Q: The target is a tetratricopeptide repeat protein from Trueperaceae: MQELLYEAARHYKRGKALFERGDLRGALLAYSEALRDLHAVEPQRMRDVLLAQVYLSRYQVAIKVEPKTAGSDLRQGYAYARTTKEPMLRELAEQLWEALHRQVAGKTR

The starting nanobody, numbered sequentially along its chain, is: QVQLVESGGSLVQPGGSLRLSCAASGRISSNNVMGWFRQAPGKEREFVAAISRSGGYANYADSAKGRFTLSRDNTKNTVYLQMNSLKPDDTAVYYCAANWFTFGFTAELIYDYWGQGTQVTVSS

The predicted pose of the binder on its target:
């Protein structure tokens, strides 16, 4: 169980490095591997904190590559962020949530 | 990449104060968190405090609340940990850590960069 947390963290860090180099698809794949590992961890606070972290990070990449499907990552990250005792994580999730709703509200038919 | 250099660790009497500094150099993301962890002999490394680049969000461990204050100077890419009312239980090696594209929180596993540590000893 603890090994899966460490593996997920390694995948997450790899995804951030790939994103920084501009490899957006590679970043998404690495974040997806991190999420797969995290979902295999038994429910606990550290897992939920990492889930929120990775989902929000994947969202920030996904809106650049697959914007129409990125909302799922934001919703998942937002949900996990609100159940944690991490005020900075919750605040970021709320800011991203508001930005998404402003973007949607600004589009006319 | 990024290098973190801590300074300010010292021997101090109980009740005393110290200010730790951590200077970051290299390629630093505009969206980053910097913070402090500590490890006492024979114990696991534990979260102390972290602060966002804007300084608007800071998170403190229960053991640090009310006694420690984080601040940062973004022009120098430096964070400061002001430690007041020090106790023998605060004796530890203090590590600076940095995380980019993410948010300040207690999970040490996701911090990308770590300093070498600075020793703080609180003893009479």
């Amino acid at each position: 169980m603890q090994e899966l947390l460490y593996e997920a963290a390694r995948h997450y860090k790899r995804g951030k490095a790939l994103f920084e180099r501009g490899d957006l698809r590679g970043a998404l794949l690495a974040y997806s591997e991190a999420l797969r590992d995290l979902h295999a961890v038994e429910p606990q606070r550290m897992r939920d904190v990492l889930l929120a972290q990775v989902y929000l990070s994947r969202y920030q990449v996904a809106i650049k590559v697959e914007p129409k499907t990125a909302g799922s990552d934001l919703r998942q990250g937002y949900a996990y962020a609100r159940t944690t005792k991490e005020p900075m994580l919750r605040e970021l999730a709320e800011q991203l949530w508001e930005a998404l709703h402003r973007q949607v509200a600004g589009k006319t038919r | 990449q990024v290098q973190l250099v801590e300074s300010g660790g010292s021997l101090v009497q109980p009740g005393g104060s110290l200010r730790l500094s951590c200077a970051a150099s290299g390629r630093i993301s505009s969206n980053n968190v910097m913070g402090w962890f500590r490890q006492a002999p024979g114990k696991e490394r534990e979260f102390v405090a972290a602060i966002s680049r804007s300084g608007g969000y800071a998170n403190y461990a229960d053991s640090a609340k009310g006694r420690f204050t984080l601040s940062r100077d973004n022009t120098k890419n430096t964070v400061y940990l002001q430690m007041n009312s020090l106790k023998p239980d605060d004796t530890a090696v203090y590590y600076c850590a940095a995380n980019w594209f993410t948010f300040g929180f207690t999970a040490e596993l996701i911090y990308d960069y770590w300093g070498q540590g600075t020793q703080v000893t609180v003893s009479s």

A: All structures and binding outcomes here are computed predictions, not laboratory measurements.

Q: Round 1 makes the replacements G104S/Y111F in the binder's CDR3. What happens?

A: The pair is predicted to diminish binding. In the starting baseline, Gly104 grazes the target's Glu86 and Met88, and Tyr111's backbone hydrogen-bonds to target Lys13. The variant cannot be placed reliably, so neither replacement can be singled out.

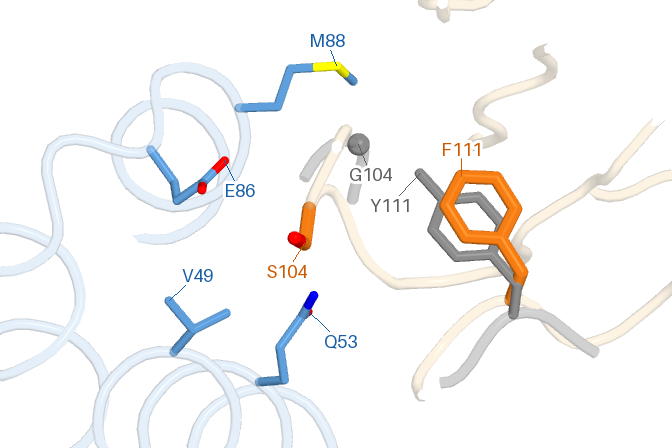
G104S/Y111F near target Gln53, Glu86 and Met88, with old side chains gray, new ones orange and target residues blue. These views use one predicted model apiece and draw its polar contacts as dashes; the text goes by what most predictions agree on, which may be fewer bonds.

Q: What about L109E, also in CDR3?

A: This is expected to be a weaker binder. Leu109 rests against the target's Leu5 and Tyr6, with a backbone hydrogen bond to Lys13. No dependable complex emerges with glutamate, perhaps because burying a charge in this greasy patch is costly.

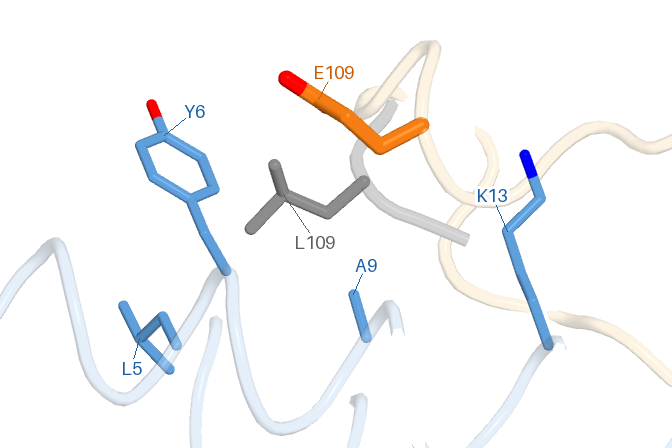
L109E beside target Leu5, Tyr6, Ala9 and Lys13.

Q: How does Y57H in CDR2 fare?

A: Predicted affinity is about unchanged, and the baseline stays. Like tyrosine, histidine lies against the target's Met88 and Glu91 and hydrogen-bonds to Glu91. It loses the bond to Gln95, which apparently matters little.

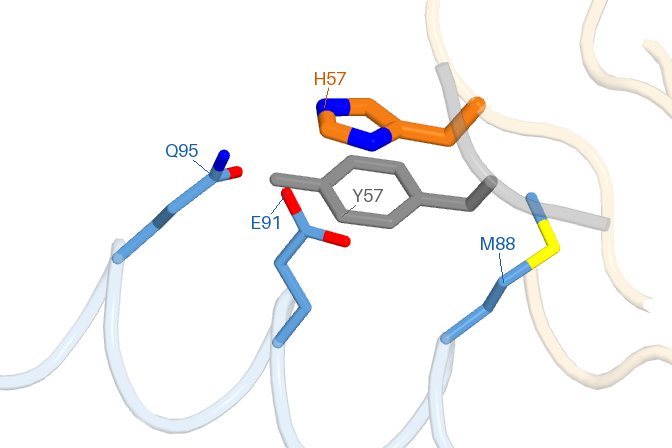
Y57H with target Met88, Glu91 and Gln95.

Q: Round 4 tries F105S in CDR3.

A: It is predicted to boost binding greatly and becomes the baseline. Phenylalanine leans on the target's Val49, Gln53 and Leu89. Serine keeps the Leu89 contact and hydrogen-bonds to Gln53, as does the binder's Phe103 backbone now. A small hydroxyl side chain probably lets the loop settle against the glutamine's polar amide.

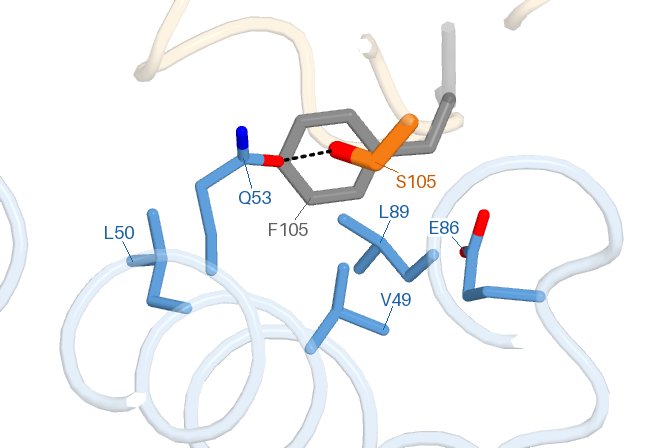
F105S among target Val49, Gln53 and Leu89.

Q: And G104M next door?

A: Expect reduced affinity. Glycine only brushes the target's Gln53, Met88 and Leu89. Methionine presses against Met88, but the backbone bond from binder Phe103 to target Gln53 disappears. The loop may need glycine's small size or flexibility here.

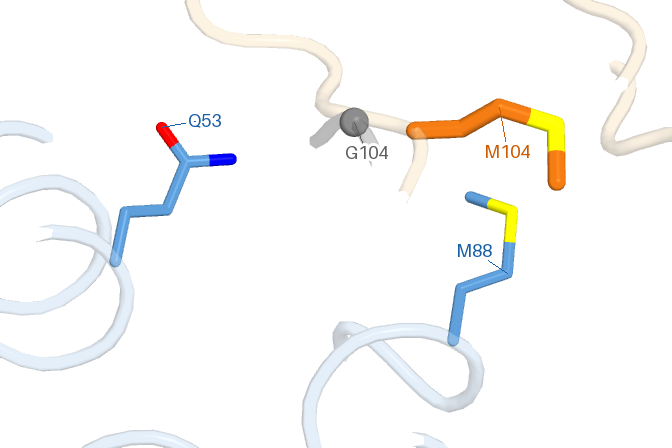
G104M near target Gln53 and Met88.

Q: What does Y57S/I110S do, across CDR2 and CDR3?

A: The result is expected to be a stronger binder, and both replacements are carried forward. Position 57 gives up its hold on the target's Pro87 and Met88. Ser110 keeps isoleucine's contact with target Tyr12 and its backbone bond to Lys16, and adds a hydrogen bond to Gln53. That bond is a plausible source of the gain, though the replacements are not tested separately.

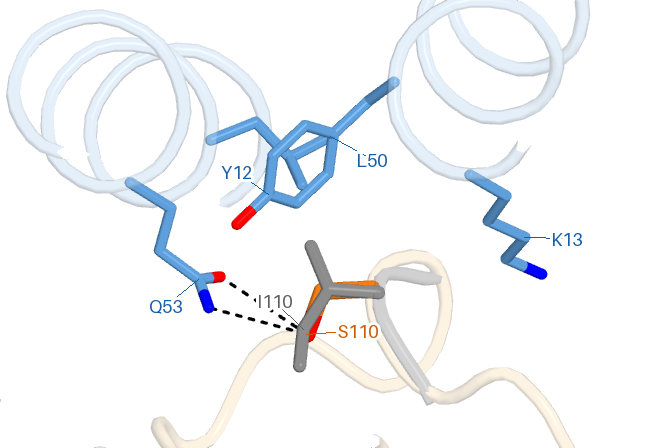
I110S with target Tyr12, Leu50 and Gln53.

Q: Round 7 pairs CDR1 and CDR3 replacements, I28V/L109M.

A: They are predicted to diminish binding sharply. Ile28 has no lasting target contact, whereas Leu109 now nestles among the target's Leu5, Tyr6, Ala9, Met46 and Leu50. That makes methionine the likelier cause, but the variant has no trustworthy placement to confirm it.

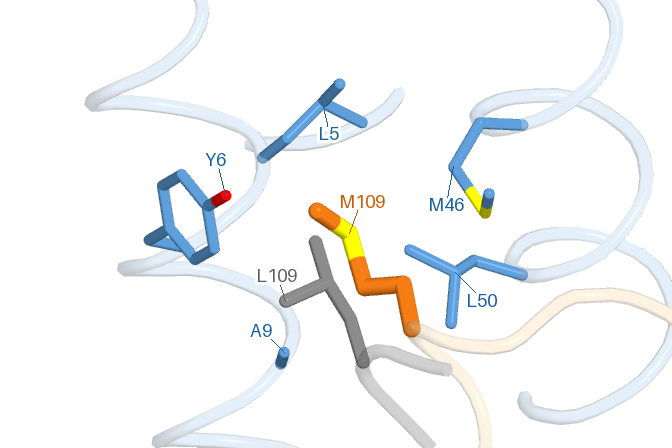
L109M amid target Leu5, Tyr6, Ala9, Met46 and Leu50.

Q: How about E108D/S110N in CDR3?

A: This should be a much weaker binder, by prediction. Glu108 merely skims the target's Met46, while Ser110 bonds to Lys16 and Gln53. Asparagine may be too large for serine's spot, but the complex is too uncertain to separate the two effects.

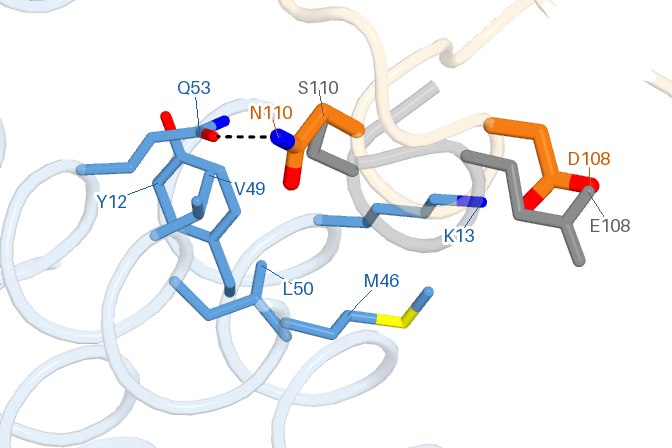
E108D/S110N near target Tyr12, Met46 and Gln53.

Q: And S110L alone?

A: A large drop in affinity is expected. Leucine retains the Tyr12 contact and Lys16 backbone bond on the target and reaches Leu50, but its side chain cannot hydrogen-bond to Gln53. The binder's Ser105 loses its Gln53 bond too. Extra nonpolar contact seems a poor trade for these bonds.

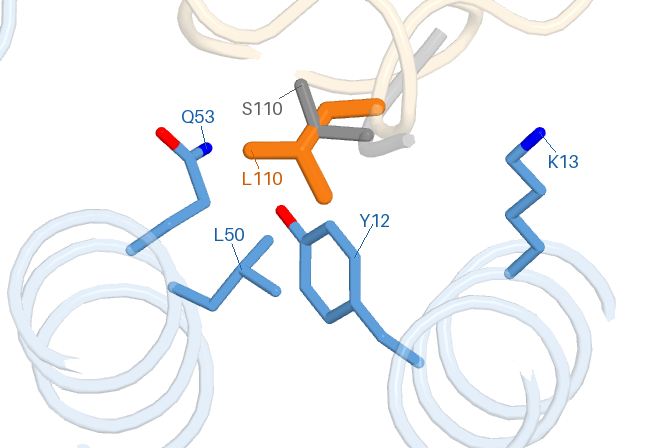
S110L beside target Tyr12, Leu50 and Gln53.

Q: Round 10 is L109F.

A: Phenylalanine is predicted to diminish binding greatly. It touches the target's Met46, Val49 and Leu50, but abandons leucine's contacts with Leu5, Tyr6 and Ala9 and the backbone bond to Lys13. The binder's Ala107 also leaves target Val49 and Leu50. This pocket appears to select for shape as well as greasiness.

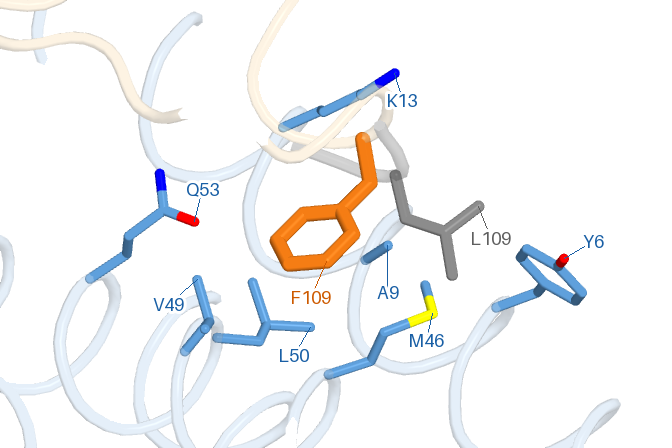
L109F with target Tyr6, Lys13, Met46, Val49 and Leu50.

Q: What comes of S105N?

A: It is expected to be a far weaker binder. Asparagine still hydrogen-bonds to the target's Gln53 and touches Leu89, adding Val49, so the contacts do not explain the loss. As with the original phenylalanine, size may be the problem.

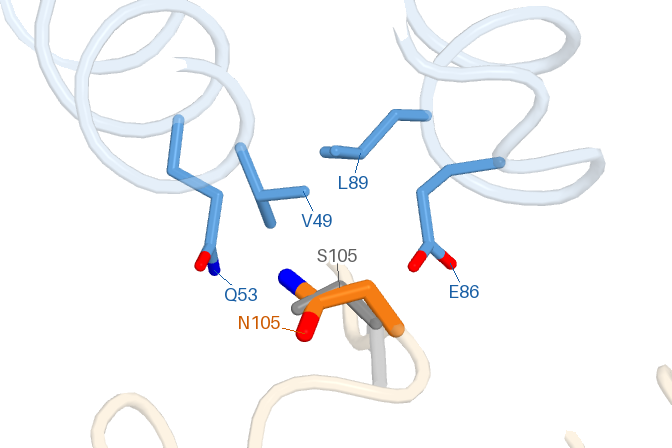
S105N near target Val49, Gln53 and Leu89.

Q: And I51Y in CDR2?

A: Binding is predicted to stay much the same, so it is not kept. Either residue hardly reaches the target's Met88. The binder's Phe47 and Ser52 gain contact with Met88, and its Arg53 bonds to target Gln95, while its Asn59 leaves Pro87, with no evident net benefit.

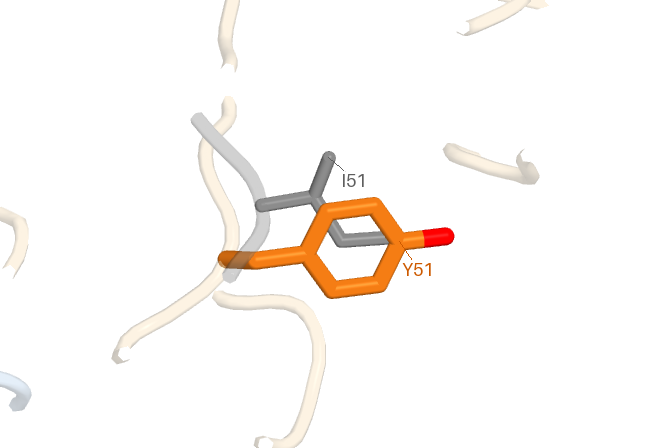
I51Y, with no target residue close enough to be drawn.

Q: Round 13 combines A107W/L109I in CDR3.

A: Together they are expected to reduce affinity. Alanine sits against the target's Val49 and Leu50; tryptophan contacts Arg45, Met46 and Val49 and bonds to Glu86. However, Ile109 lacks leucine's Leu5 contact and Lys13 backbone bond, and the binder's Ser105 loses its bond to target Gln53. Either replacement could be unsettling the loop.

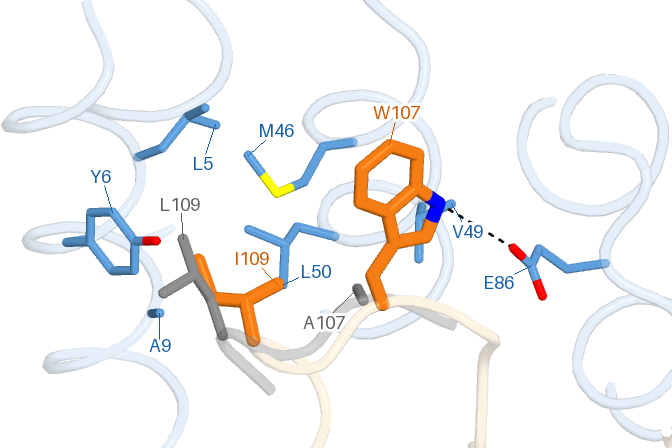
A107W/L109I among target Leu5, Met46, Val49, Leu50 and Glu86.

Q: What about F101I/Y111A in the same loop?

A: The prediction is a much weaker binder. The nanobody moves on the target, with position 101 going from the target's Lys16 and Ser57 to Gln53 and Leu89. Ala111 loses tyrosine's backbone bond to target Lys13, and Ser105 lets go of Gln53 and Leu89. Neither replacement can be blamed alone.

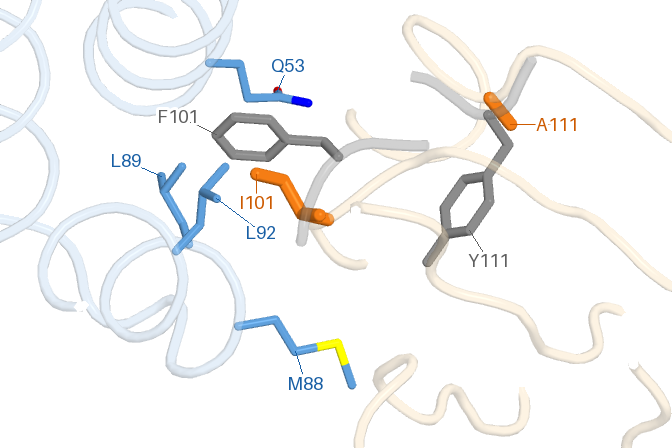
F101I/Y111A near target Gln53, Met88, Leu89 and Leu92, with the old binder laid onto the new pose.

Q: And V33P/Y111V, in CDR1 and CDR3?

A: These are predicted to diminish binding severely. Pro33 meets the target's Met88 more fully than valine does, and Val111 retains the backbone bond to Lys13. Yet the nanobody sits differently, parting its Phe103 from target Leu92 and its Ser105 from Gln53 and Leu89. Which replacement drives this is unclear.

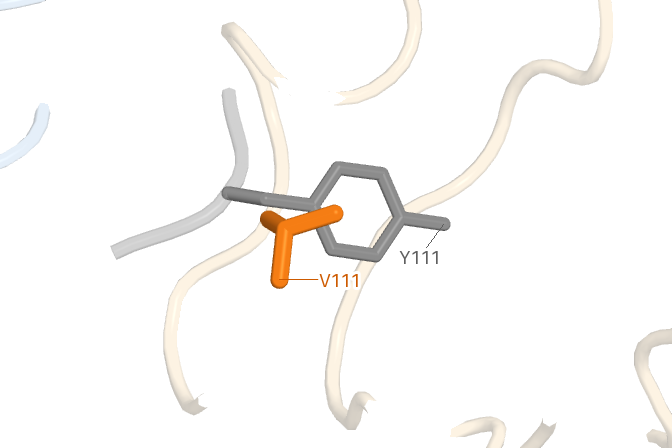
Y111V, with no target residue close enough to be drawn.

Q: Round 16 makes W100L/F101L in CDR3.

A: The pair is expected to enhance affinity and joins the baseline. Leu100 lies against the target's Lys16, which tryptophan only grazes. Leu101 keeps phenylalanine's Lys16 contact and swaps target Ser57 for Tyr12. Leucines may fit lysine's hydrocarbon stem better than the rings do, though the credit belongs to the pair.

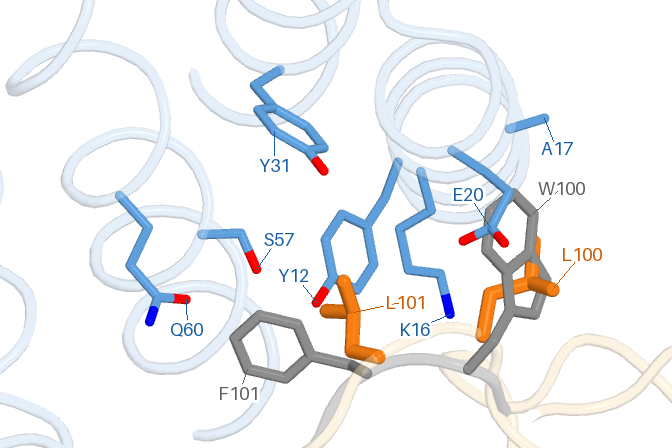
W100L/F101L near target Tyr12, Lys16 and Ser57.

Q: How does L109Q/Y111A turn out?

A: Affinity is expected to fall steeply. In the baseline, both positions bond through their backbones to the target's Lys13, and Leu109 contacts Leu5, Tyr6, Met46 and Leu50. Polar glutamine probably suits that pocket poorly, but no credible complex is found, and Ala111 may contribute.

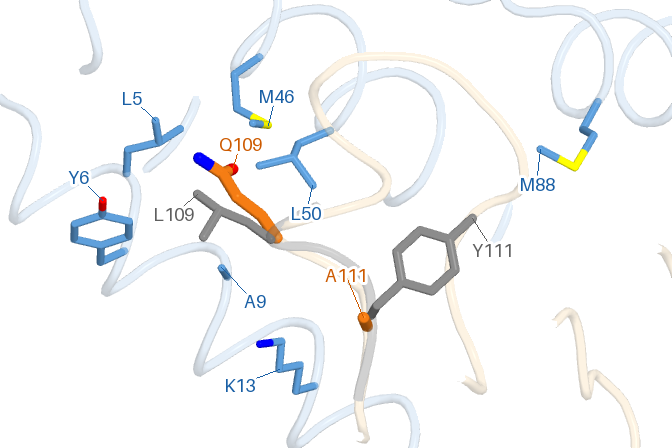
L109Q/Y111A laid onto the earlier design's pose, near target Leu5, Tyr6, Lys13, Met46 and Leu50.

Q: And F103I/L109F?

A: This is predicted to be a far weaker binder. Ile103 keeps phenylalanine's contacts with the target's Gln53, Ser57 and Leu92, exchanging Leu89 for Leu56. Phe109 again misses target Leu5, Tyr6 and Lys13, and the binder's Asn99 and Ser105 lose their bonds to Lys16 and Gln53. L109F alone could account for the drop, given round 10, leaving isoleucine's effect unknown.

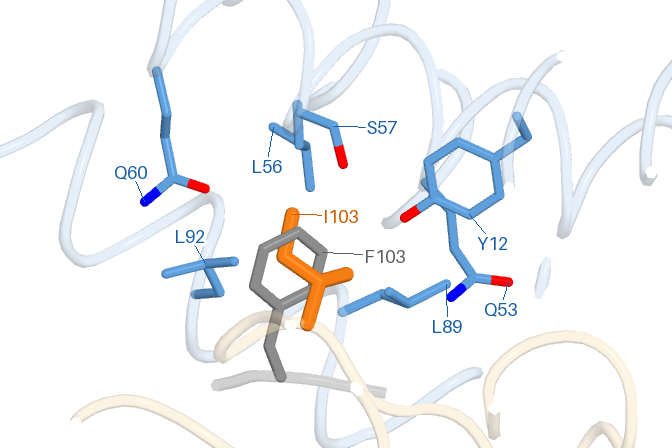
F103I with target Gln53, Leu56, Ser57, Leu89 and Leu92.

Q: Round 19 tries F103P.

A: Proline is predicted to boost binding and is kept. It leaves the target's Ser57 but preserves contact with Leu89 and Leu92, and its backbone hydrogen-bonds to Gln53. The binder's Leu101 also reaches target Phe19. The compact ring may hold the loop in a shape that favors this bond.

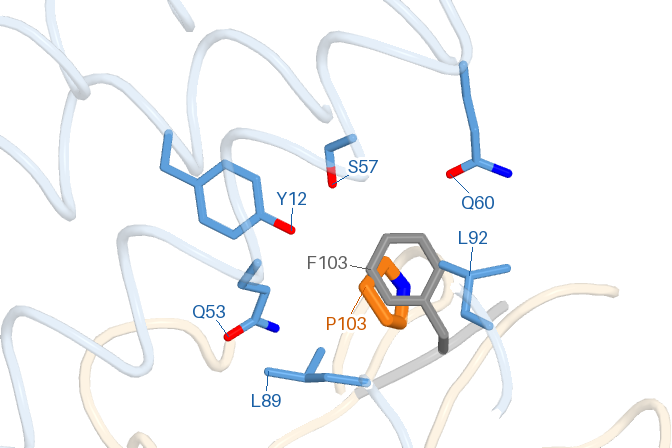
F103P beside target Gln53, Leu89 and Leu92.

Q: Which design comes out best overall?

A: It carries Y57S/W100L/F101L/F103P/F105S/I110S and is expected to be a far stronger binder than the start, with a confidently modelled interface: QVQLVESGGSLVQPGGSLRLSCAASGRISSNNVMGWFRQAPGKEREFVAAISRSGGSANYADSAKGRFTLSRDNTKNTVYLQMNSLKPDDTAVYYCAANLLTPGSTAELSYDYWGQGTQVTVSS

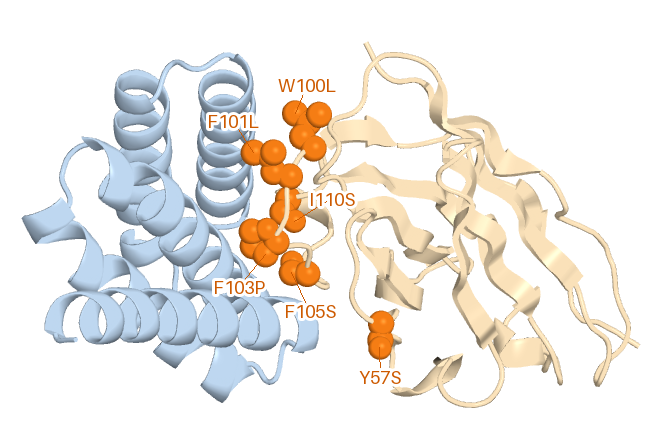
The whole final complex, with the target pale blue, the binder pale orange and side chains that differ from the start as orange spheres.

Q: What does this target want from a binder?

A: The predictions favor a CDR3 that fits closely against its helices. The target's Gln53 is central, hydrogen-bonding to small serines at binder positions 105 and 110 and to the backbone of Pro103. Target Lys16 bonds to the binder's Asn99 and Ser110 backbone and forms a salt bridge with Asp112. Target Lys13 engages the backbone at 109 and 111, and Glu86 bonds to Thr106.

Nonpolar contacts are best made by modest side chains: leucine at 109 against the target's Leu5, Tyr6 and Met46, alanine at 107 against Val49 and Leu50, proline at 103 against Leu89 and Leu92, and leucines at 100 and 101 near Lys16. The binder's Ala50 and Asn59 cover target Met88, while positions 51 and 57 seem tolerant.

The predictions disfavor charge or an aromatic ring at 109, anything tried that is larger than serine at 105 or 110, and replacing Gly104. Tyr111 is safest retained, although it is only ever changed alongside another residue. Added bulk that costs the hydrogen bonds to the target's Gln53 is consistently predicted to weaken binding.